The surface of the cation tolerance protein CutA, from unclassified Deltaproteobacteria, that this nanobody covered was largely helical. It combined acidic side chains and small hydrophobic patches with short loops and an arginine from a neighbouring strand.

The target sequence was: MDGHIVVFTTVTDIDAAVELADAVVNEGLAACCNIVPGLRSIYIWKGERYDEDEVLCIMKTRAGLFEELKARILQLHSYEVPEVIAVDIKAGHVDYLNWVDSATGLKKS

The starting nanobody (VHH) sequence was: DVQLVESGGGSVQAGGSLRLSCAASGRTSGIIRMAWFRQAPGKEREFVVAIVREDGAASYADSVKGRFTISVDNAKDTVYLQMNSLKPEDTAVYYCAAMVYDEEEGVIKEYWGLGTQVTVSS

Modelled complex:
Amino acid sequence: MDGHIVVFTTVTDIDAAVELADAVVNEGLAACCNIVPGLRSIYIWKGERYDEDEVLCIMKTRAGLFEELKARILQLHSYEVPEVIAVDIKAGHVDYLNWVDSATGLKKS
Amino acid sequence: DVQLVESGGGSVQAGGSLRLSCAASGRTSGIIRMAWFRQAPGKEREFVVAIVREDGAASYADSVKGRFTISVDNAKDTVYLQMNSLKPEDTAVYYCAAMVYDEEEGVIKEYWGLGTQVTVSS
């Protein structure tokens, strides 16, 4: 049994976030995608400082789907190095985690 | 149910090419996406490439970008994987998978083929 993960990605605006969330949820790659507006991103990229408004997407899925989910997110993102990172879910409500499994196509015995 | 049959596996020298096929049959109208995975001896199964049925968008694992190309037959019930510039690291059993929406149960189901062996020698 693979574990469960939370996956984070950032997009430019709400419309991009909805498009991404619709794709990954409808395709069974994530059980859900939380869209959090109001993100302010400060970073240095290729020697330049940026200070931008972005939208945070938080997805829950099975660990075994990470590479497929990442590849889909990268395909929907046209940026050179989009943020796609994951953390393990150490513990969760069992009924919720069972729902994550079923929403992403995992059959239960 | 959906059945998946892979073909096209075999042995090739490094730098060579192979083309895999995956034919889907049965209740294929619910297919959302089809994918290739691979499993090398002693390793966990890993994602290779997927294609979305609705818009034909293809997503590749980093390790195969630029070398592998997925394509779909006119009916979108058969996918092909063109594997170029093969390396010994590509040696694995390649599995076809499909994510299918089952309207009767209202859930997504994942189906797998039995796999086809690809061996790349130095």

Residues were numbered sequentially along each chain, not by an antibody scheme. All structures and effects described here were computed, and remain plausible predictions that no measurement has verified.

In the starting binder, Arg33 of CDR1 formed salt bridges with target Glu27 and Glu68, while Ile32 and the CDR2 residue Val52 rested against the same Glu27. Framework Phe47 lay across target Glu67, Glu68 and Ala71, and CDR3 reached target Gly28, Arg62, Leu65 and the region around Gly105. This nanobody served as the first working design, the best so far against which each mutation was judged.

In simulations of the complex, the E110T variant was predicted to bind less favorably than the working design. Binder Glu110, in CDR3, had formed a salt bridge with target Arg62. Threonine is shorter and uncharged, so loss of that pairing was a likely cause, although the variant could not be placed reliably on the target. Glutamate was retained.

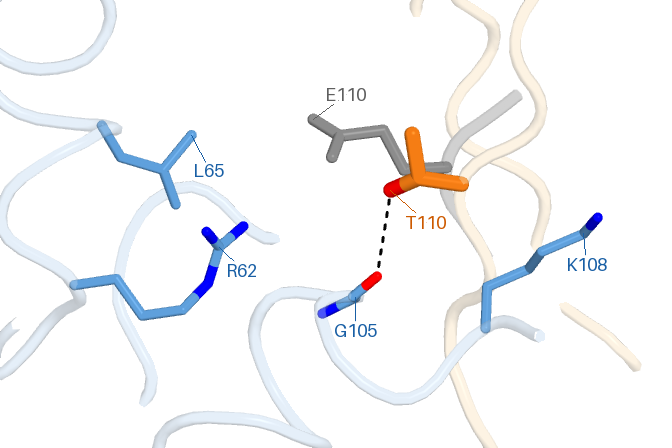
E110T is shown with the old side chain in gray, the new one in orange, and target Arg62, Leu65, Gly105 and Lys108 in blue. Dashes in these pictures mark polar contacts in a single prediction; the text goes by what most predictions agree on, which may be fewer bonds.

Once R33Y was made, the binder was predicted to grip the target far more loosely. Besides bridging target Glu27 and Glu68, Arg33 had leaned on target Leu29, at the price of lying near the positive target Arg72. No dependable binding geometry emerged with tyrosine, whose neutral ring presumably could not replace a charge between acidic residues. The mutation was discarded.

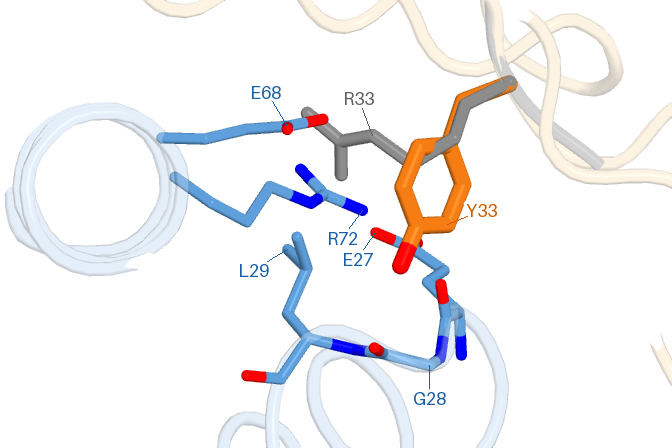
R33Y is laid onto the earlier design's pose beside target Glu27, Leu29, Glu68 and Arg72.

Carrying I32P, the nanobody was computed to be a much weaker binder, and isoleucine stayed. Ile32 had pressed against target Glu27, whereas the variant's position on the target was uncertain. Proline restricts the backbone and lacks an amide hydrogen, so it may have both removed that contact and distorted CDR1 next to Arg33.

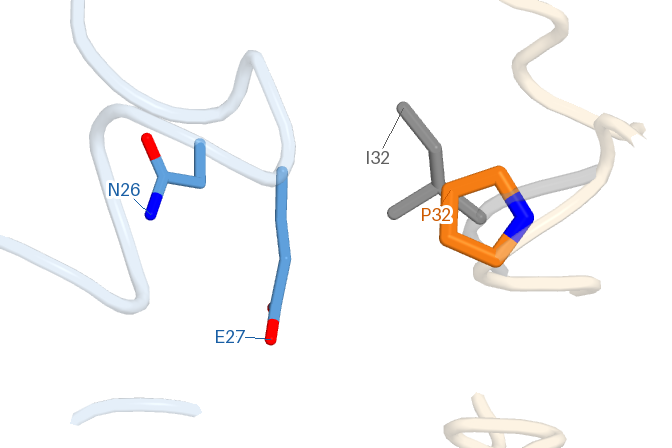
I32P is superimposed on the earlier design's pose near target Asn26 and Glu27.

With R33H, the binder was expected to bind far less avidly. The salt bridges from Arg33 to target Glu27 and Glu68 gave way to a complex too uncertain to interpret. Histidine is shorter than arginine and mostly neutral at physiological pH, which suggested, as tyrosine had, a need for positive charge here. Arginine was kept.

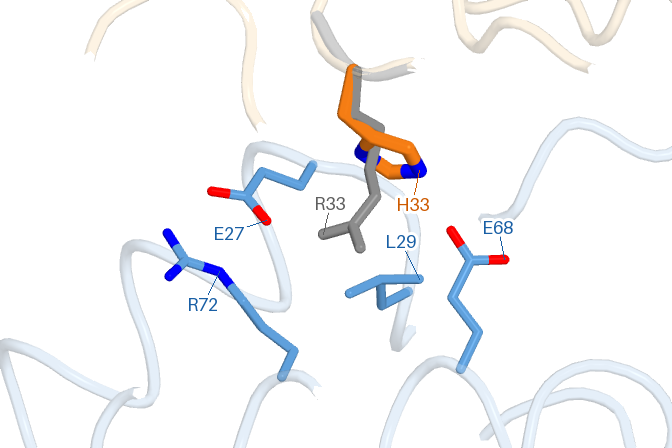
R33H is overlaid on the earlier design's pose with target Glu27, Leu29, Glu68 and Arg72.

In the modelled complex, the S59G variant bound about as favorably as the working design, which it did not replace. Binder Ser59, in CDR2, had sat against target Ala71, while glycine only grazed Ala71 and nearby Gln75. The small serine side chain apparently contributed little.

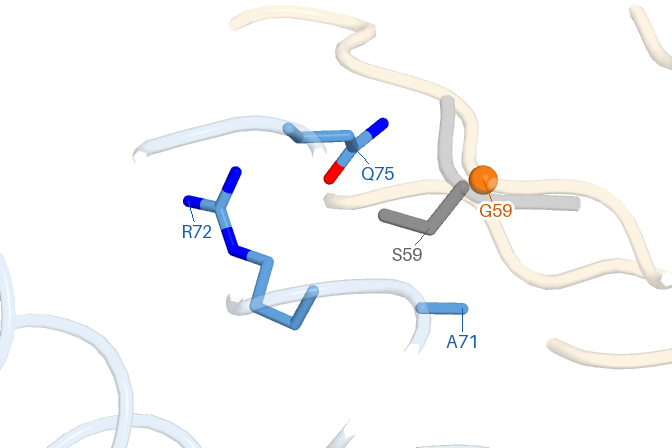
S59G is shown opposite target Ala71, Arg72 and Gln75.

Once V52D was introduced, the predicted grip became far looser. Binder Val52 had rested against target Glu27, and with aspartate no trustworthy placement was found. A carboxylate here would probably repel that glutamate while also removing nonpolar contact. Valine remained.

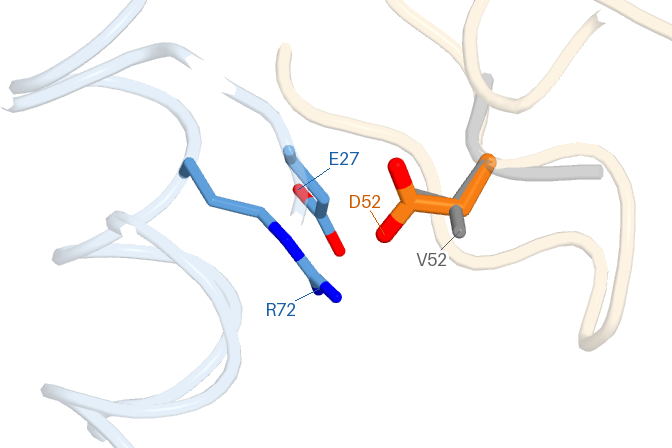
V52D is laid onto the earlier design's pose beside target Glu27 and Arg72.

Carrying I108F, the nanobody was predicted to be a stronger binder and became the working design. In CDR3, Ile108 had touched target Gly105, but phenylalanine lay instead against target Asn26, Glu27 and Gly28, where a helix runs into a loop. Binder Met99 also gained contact with target Thr104. A flat ring plausibly suited this patch because glycine leaves the backbone accessible.

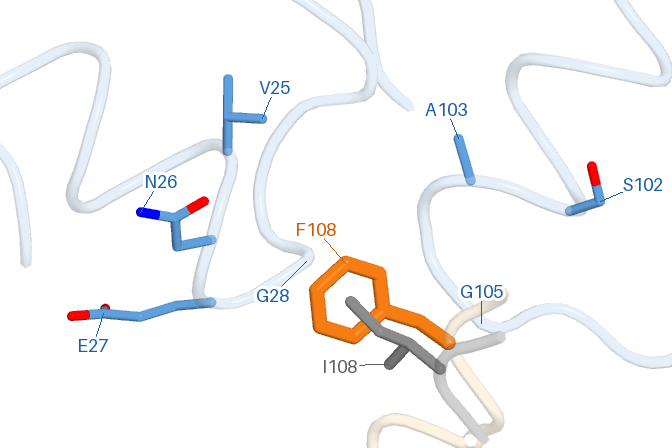
I108F is shown among target residues including Asn26, Glu27, Gly28 and Gly105.

With S59Q added to this new working design, the binder was expected to bind much less avidly. In this background, Ser59 had contacted target Ala71 and hydrogen-bonded to target Gln75, whereas the glutamine variant had no well-defined placement. Since glycine had been tolerated earlier, poor accommodation of the flexible amide seemed likelier than a need for serine, but the contacts did not settle this. Serine was left in place.

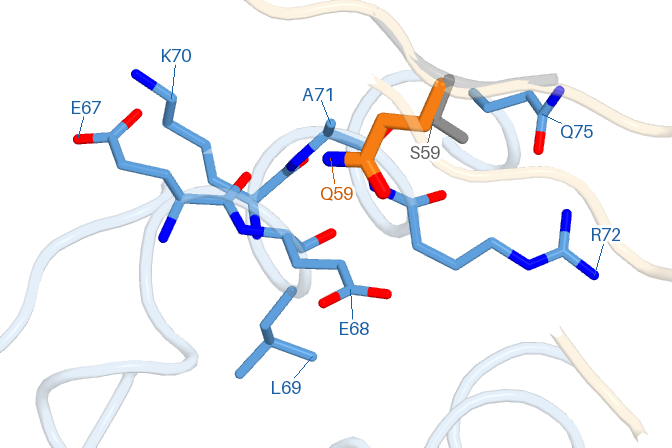
S59Q is superimposed on the earlier design's pose along target Glu68, Ala71, Arg72 and Gln75.

In simulations, the V107A variant was predicted to bind about as favorably as the working design and was not adopted. Binder Val107, in CDR3, had merely brushed target Ser102, and alanine made no persistent contact. Trimming so peripheral a side chain seemed to cost little.

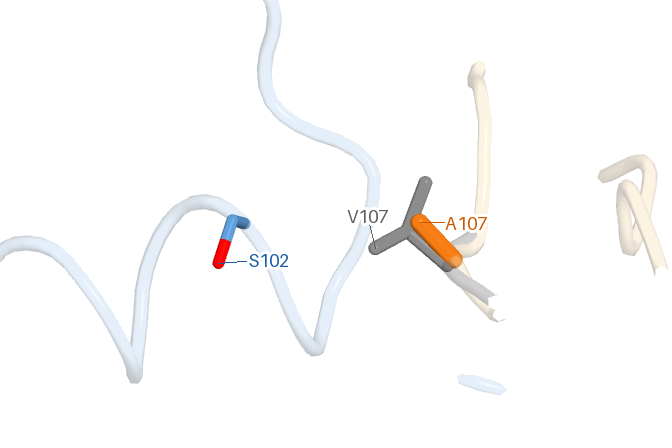
V107A is shown beside target Ser102.

Once M99Q was made, the binder was computed to hold the target far more loosely, and the mutation was dropped. Met99 of CDR3 had lain against target Thr104 and Gly105, but glutamine gave no reliable bound arrangement. Its similarly sized, more polar side chain may have lost that packing without finding hydrogen bonds to repay the cost of shedding water.

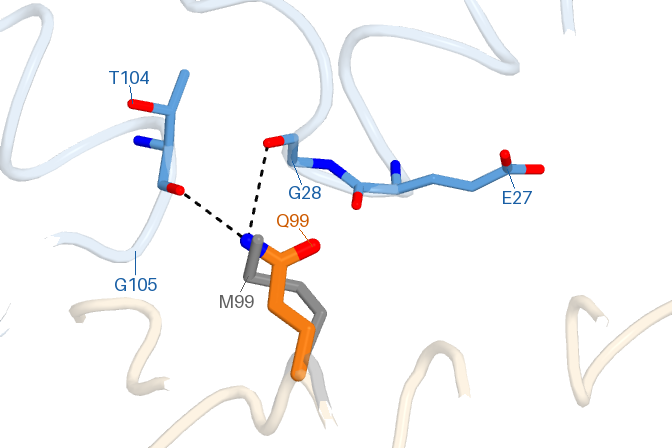
M99Q is shown with target Glu27, Gly28, Thr104 and Gly105.

Carrying M99R, the nanobody was modelled as a stronger binder, and the mutation joined I108F in the working design. Where methionine had offered only packing, arginine lay against target Gly28 and hydrogen-bonded to the backbones of that residue and target Thr104. Its long reach and multiple donors suit exposed carbonyl oxygens. These gains apparently outweighed both its proximity to the positive target Arg62 and the loss of a backbone hydrogen bond between binder Glu110 and target Gly105.

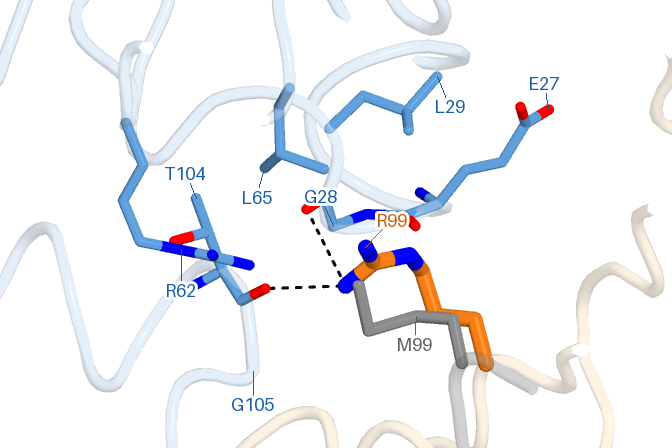
M99R is shown among target residues including Gly28, Arg62, Thr104 and Gly105.

With F108S, the binder was predicted to bind less avidly. The ring had covered target Asn26, Glu27 and Gly28, whereas serine only skimmed target Gly28, Ser102, Ala103 and Gly105. Binder Glu110 regained its backbone bond to Gly105, and binder Arg33 was no longer close to target Arg72, yet neither change appeared to make up for the lost packing. Phenylalanine was retained.

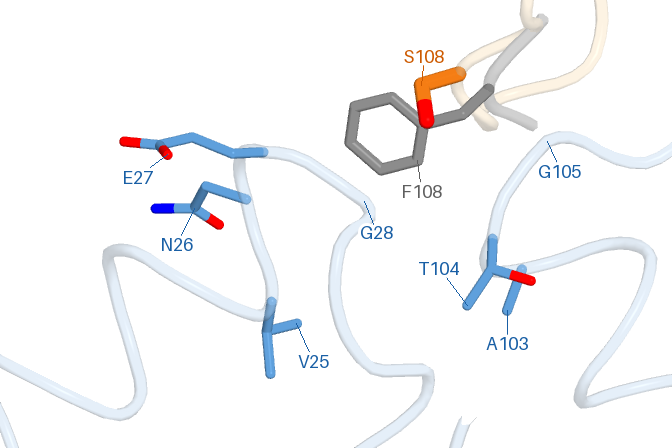
F108S is shown near target Asn26, Glu27, Gly28, Ala103 and Gly105.

In the simulated complex, the K109R variant was expected to bind about as favorably as the working design, so lysine stayed. Binder Lys109, in CDR3, had made only glancing contact with target Gly105, and arginine lay near the similarly charged target Lys107. The exchange preserved the charge and seemed to add nothing useful.

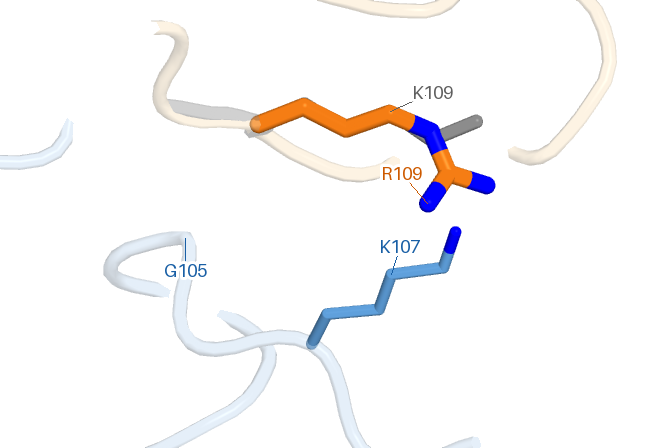
K109R is shown with target Gly105 and Lys107.

Once R33K was made, the expected grip loosened, and arginine was again kept. Lysine preserved the salt bridges to target Glu27 and Glu68 but no longer packed against target Leu29 or Glu68. Binder Arg99 meanwhile gained a salt bridge to Glu68 and lost its bond to the backbone of target Thr104. The penalty was milder than those seen earlier with tyrosine and histidine, suggesting that charge supplied part of arginine's value and its shape a further part.

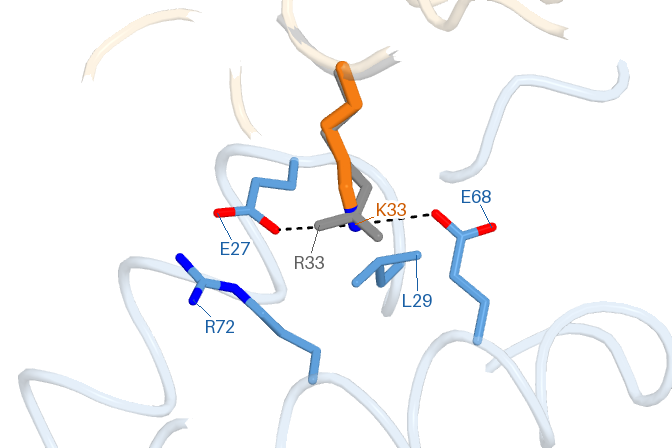
R33K is shown facing target Glu27, Leu29, Glu68 and Arg72.

Carrying F108Y, the nanobody was computed to be a weaker binder, and the design was set aside. Tyrosine kept the ring's contacts with target Asn26, Glu27 and Gly28 and added a hydrogen bond to the Asn26 backbone, so the contacts did not explain the decline. Possibly the hydroxyl cost more to desolvate than its bond returned.

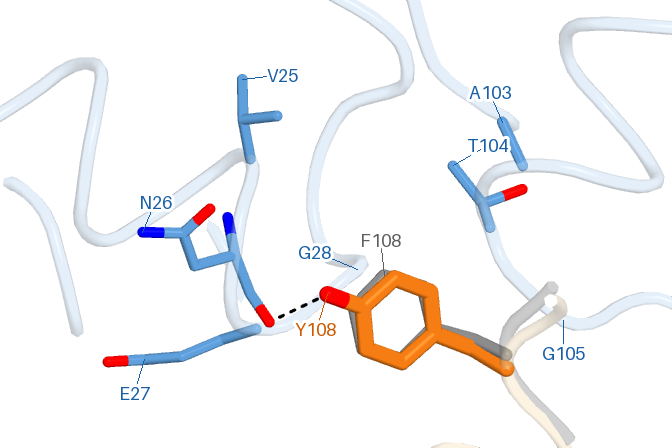
F108Y is shown against target Val25, Asn26, Glu27 and Gly28.

With F108T, the binder was expected to bind less avidly, leaving the working design unchanged. Threonine hydrogen-bonded to the backbone of target Asn26 but, of the ring's packing partners, kept only Gly28. Binder Arg99 gained contact with target Leu29, and binder Glu110 recovered its backbone bond to target Gly105. The broad aromatic face was apparently worth more than these additions.

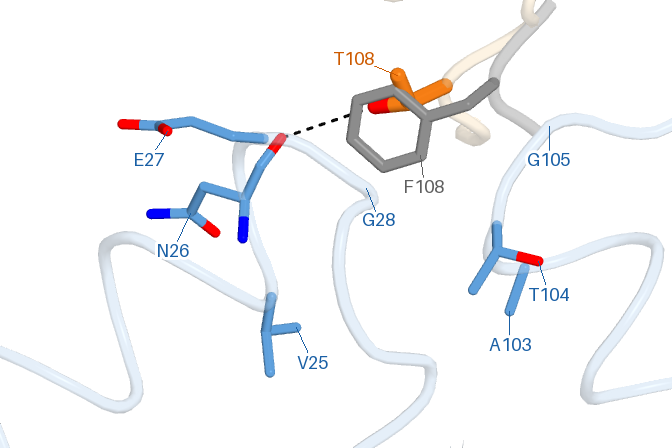
F108T is shown beside target Asn26, Glu27, Gly28 and Gly105.

In simulations, the F108N variant was predicted to bind less favorably than the working design and was not carried forward. Asparagine exchanged the packing against target Asn26, Glu27 and Gly28 for a hydrogen bond to the backbone of target Ala103. As with the other polar replacements, the result pointed to a preference for a wholly nonpolar ring.

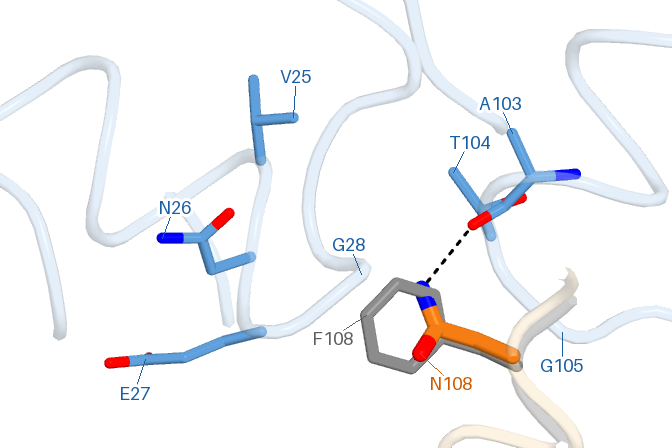
F108N is shown with target Asn26, Glu27, Gly28 and Ala103.

Once S59Y was made, the binder was predicted to grip the target more tightly, and the mutation was adopted. Serine had touched only target Ala71 in the working design, whereas tyrosine stretched along target Glu68, Ala71, Arg72 and Gln75 and hydrogen-bonded to Glu68. Binder Arg33 lost its salt bridge to target Glu27 and its packing against Glu27 and Leu29. The rigid ring probably more than compensated by covering the helix face around the small alanine, something flexible glutamine may have been unable to do.

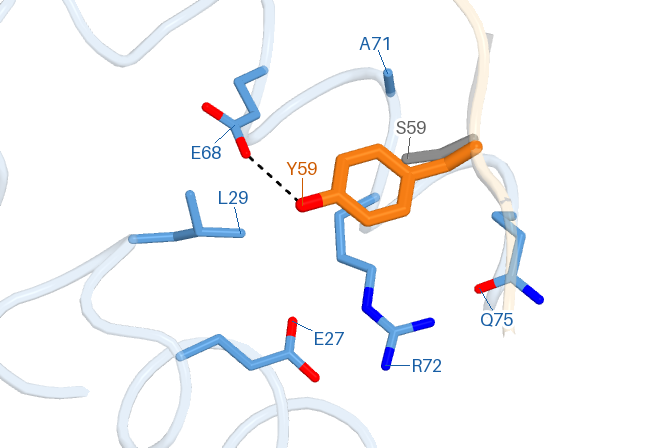
S59Y is shown with target residues including Glu68, Ala71, Arg72 and Gln75.

The best design overall thus carried S59Y+M99R+I108F. It was predicted to bind far more favorably than the starting nanobody, and its interface was modelled with confidence.

Its sequence was: DVQLVESGGGSVQAGGSLRLSCAASGRTSGIIRMAWFRQAPGKEREFVVAIVREDGAAYYADSVKGRFTISVDNAKDTVYLQMNSLKPEDTAVYYCAARVYDEEEGVFKEYWGLGTQVTVSS

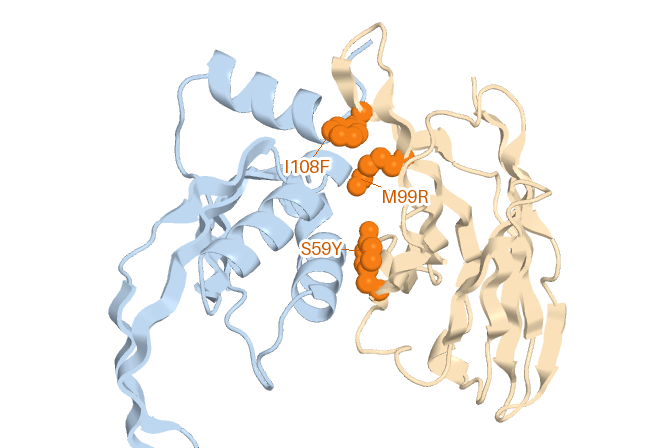
The whole final complex is shown with the target in pale blue, the binder in pale orange, and the side chains of S59Y+M99R+I108F as orange spheres.

Taken together, the predictions favored aromatic rings on separate patches of CutA: phenylalanine at binder position 108 over target Asn26 to Gly28, and tyrosine at position 59 along the target helix from Glu68 to Gln75, beside framework Phe47. They favored arginine at binder position 33, paired in the final complex with target Glu68, and at position 99, donating to the target backbone, finally at Glu27. Nonpolar Ile32 and Val52 of the binder were worth preserving against target Glu27. So was binder Glu110, although its salt bridge was not among the final contacts, while positions 107 and 109 were indifferent to the conservative mutations tried.

The predictions disfavored neutral replacements at binder position 33, proline at 32, an acid at 52, glutamine at 59 or 99, and polar side chains at 108, even those that gained a hydrogen bond. What this surface appeared to want was broad packing, with positive charge directed at its glutamates and exposed backbone.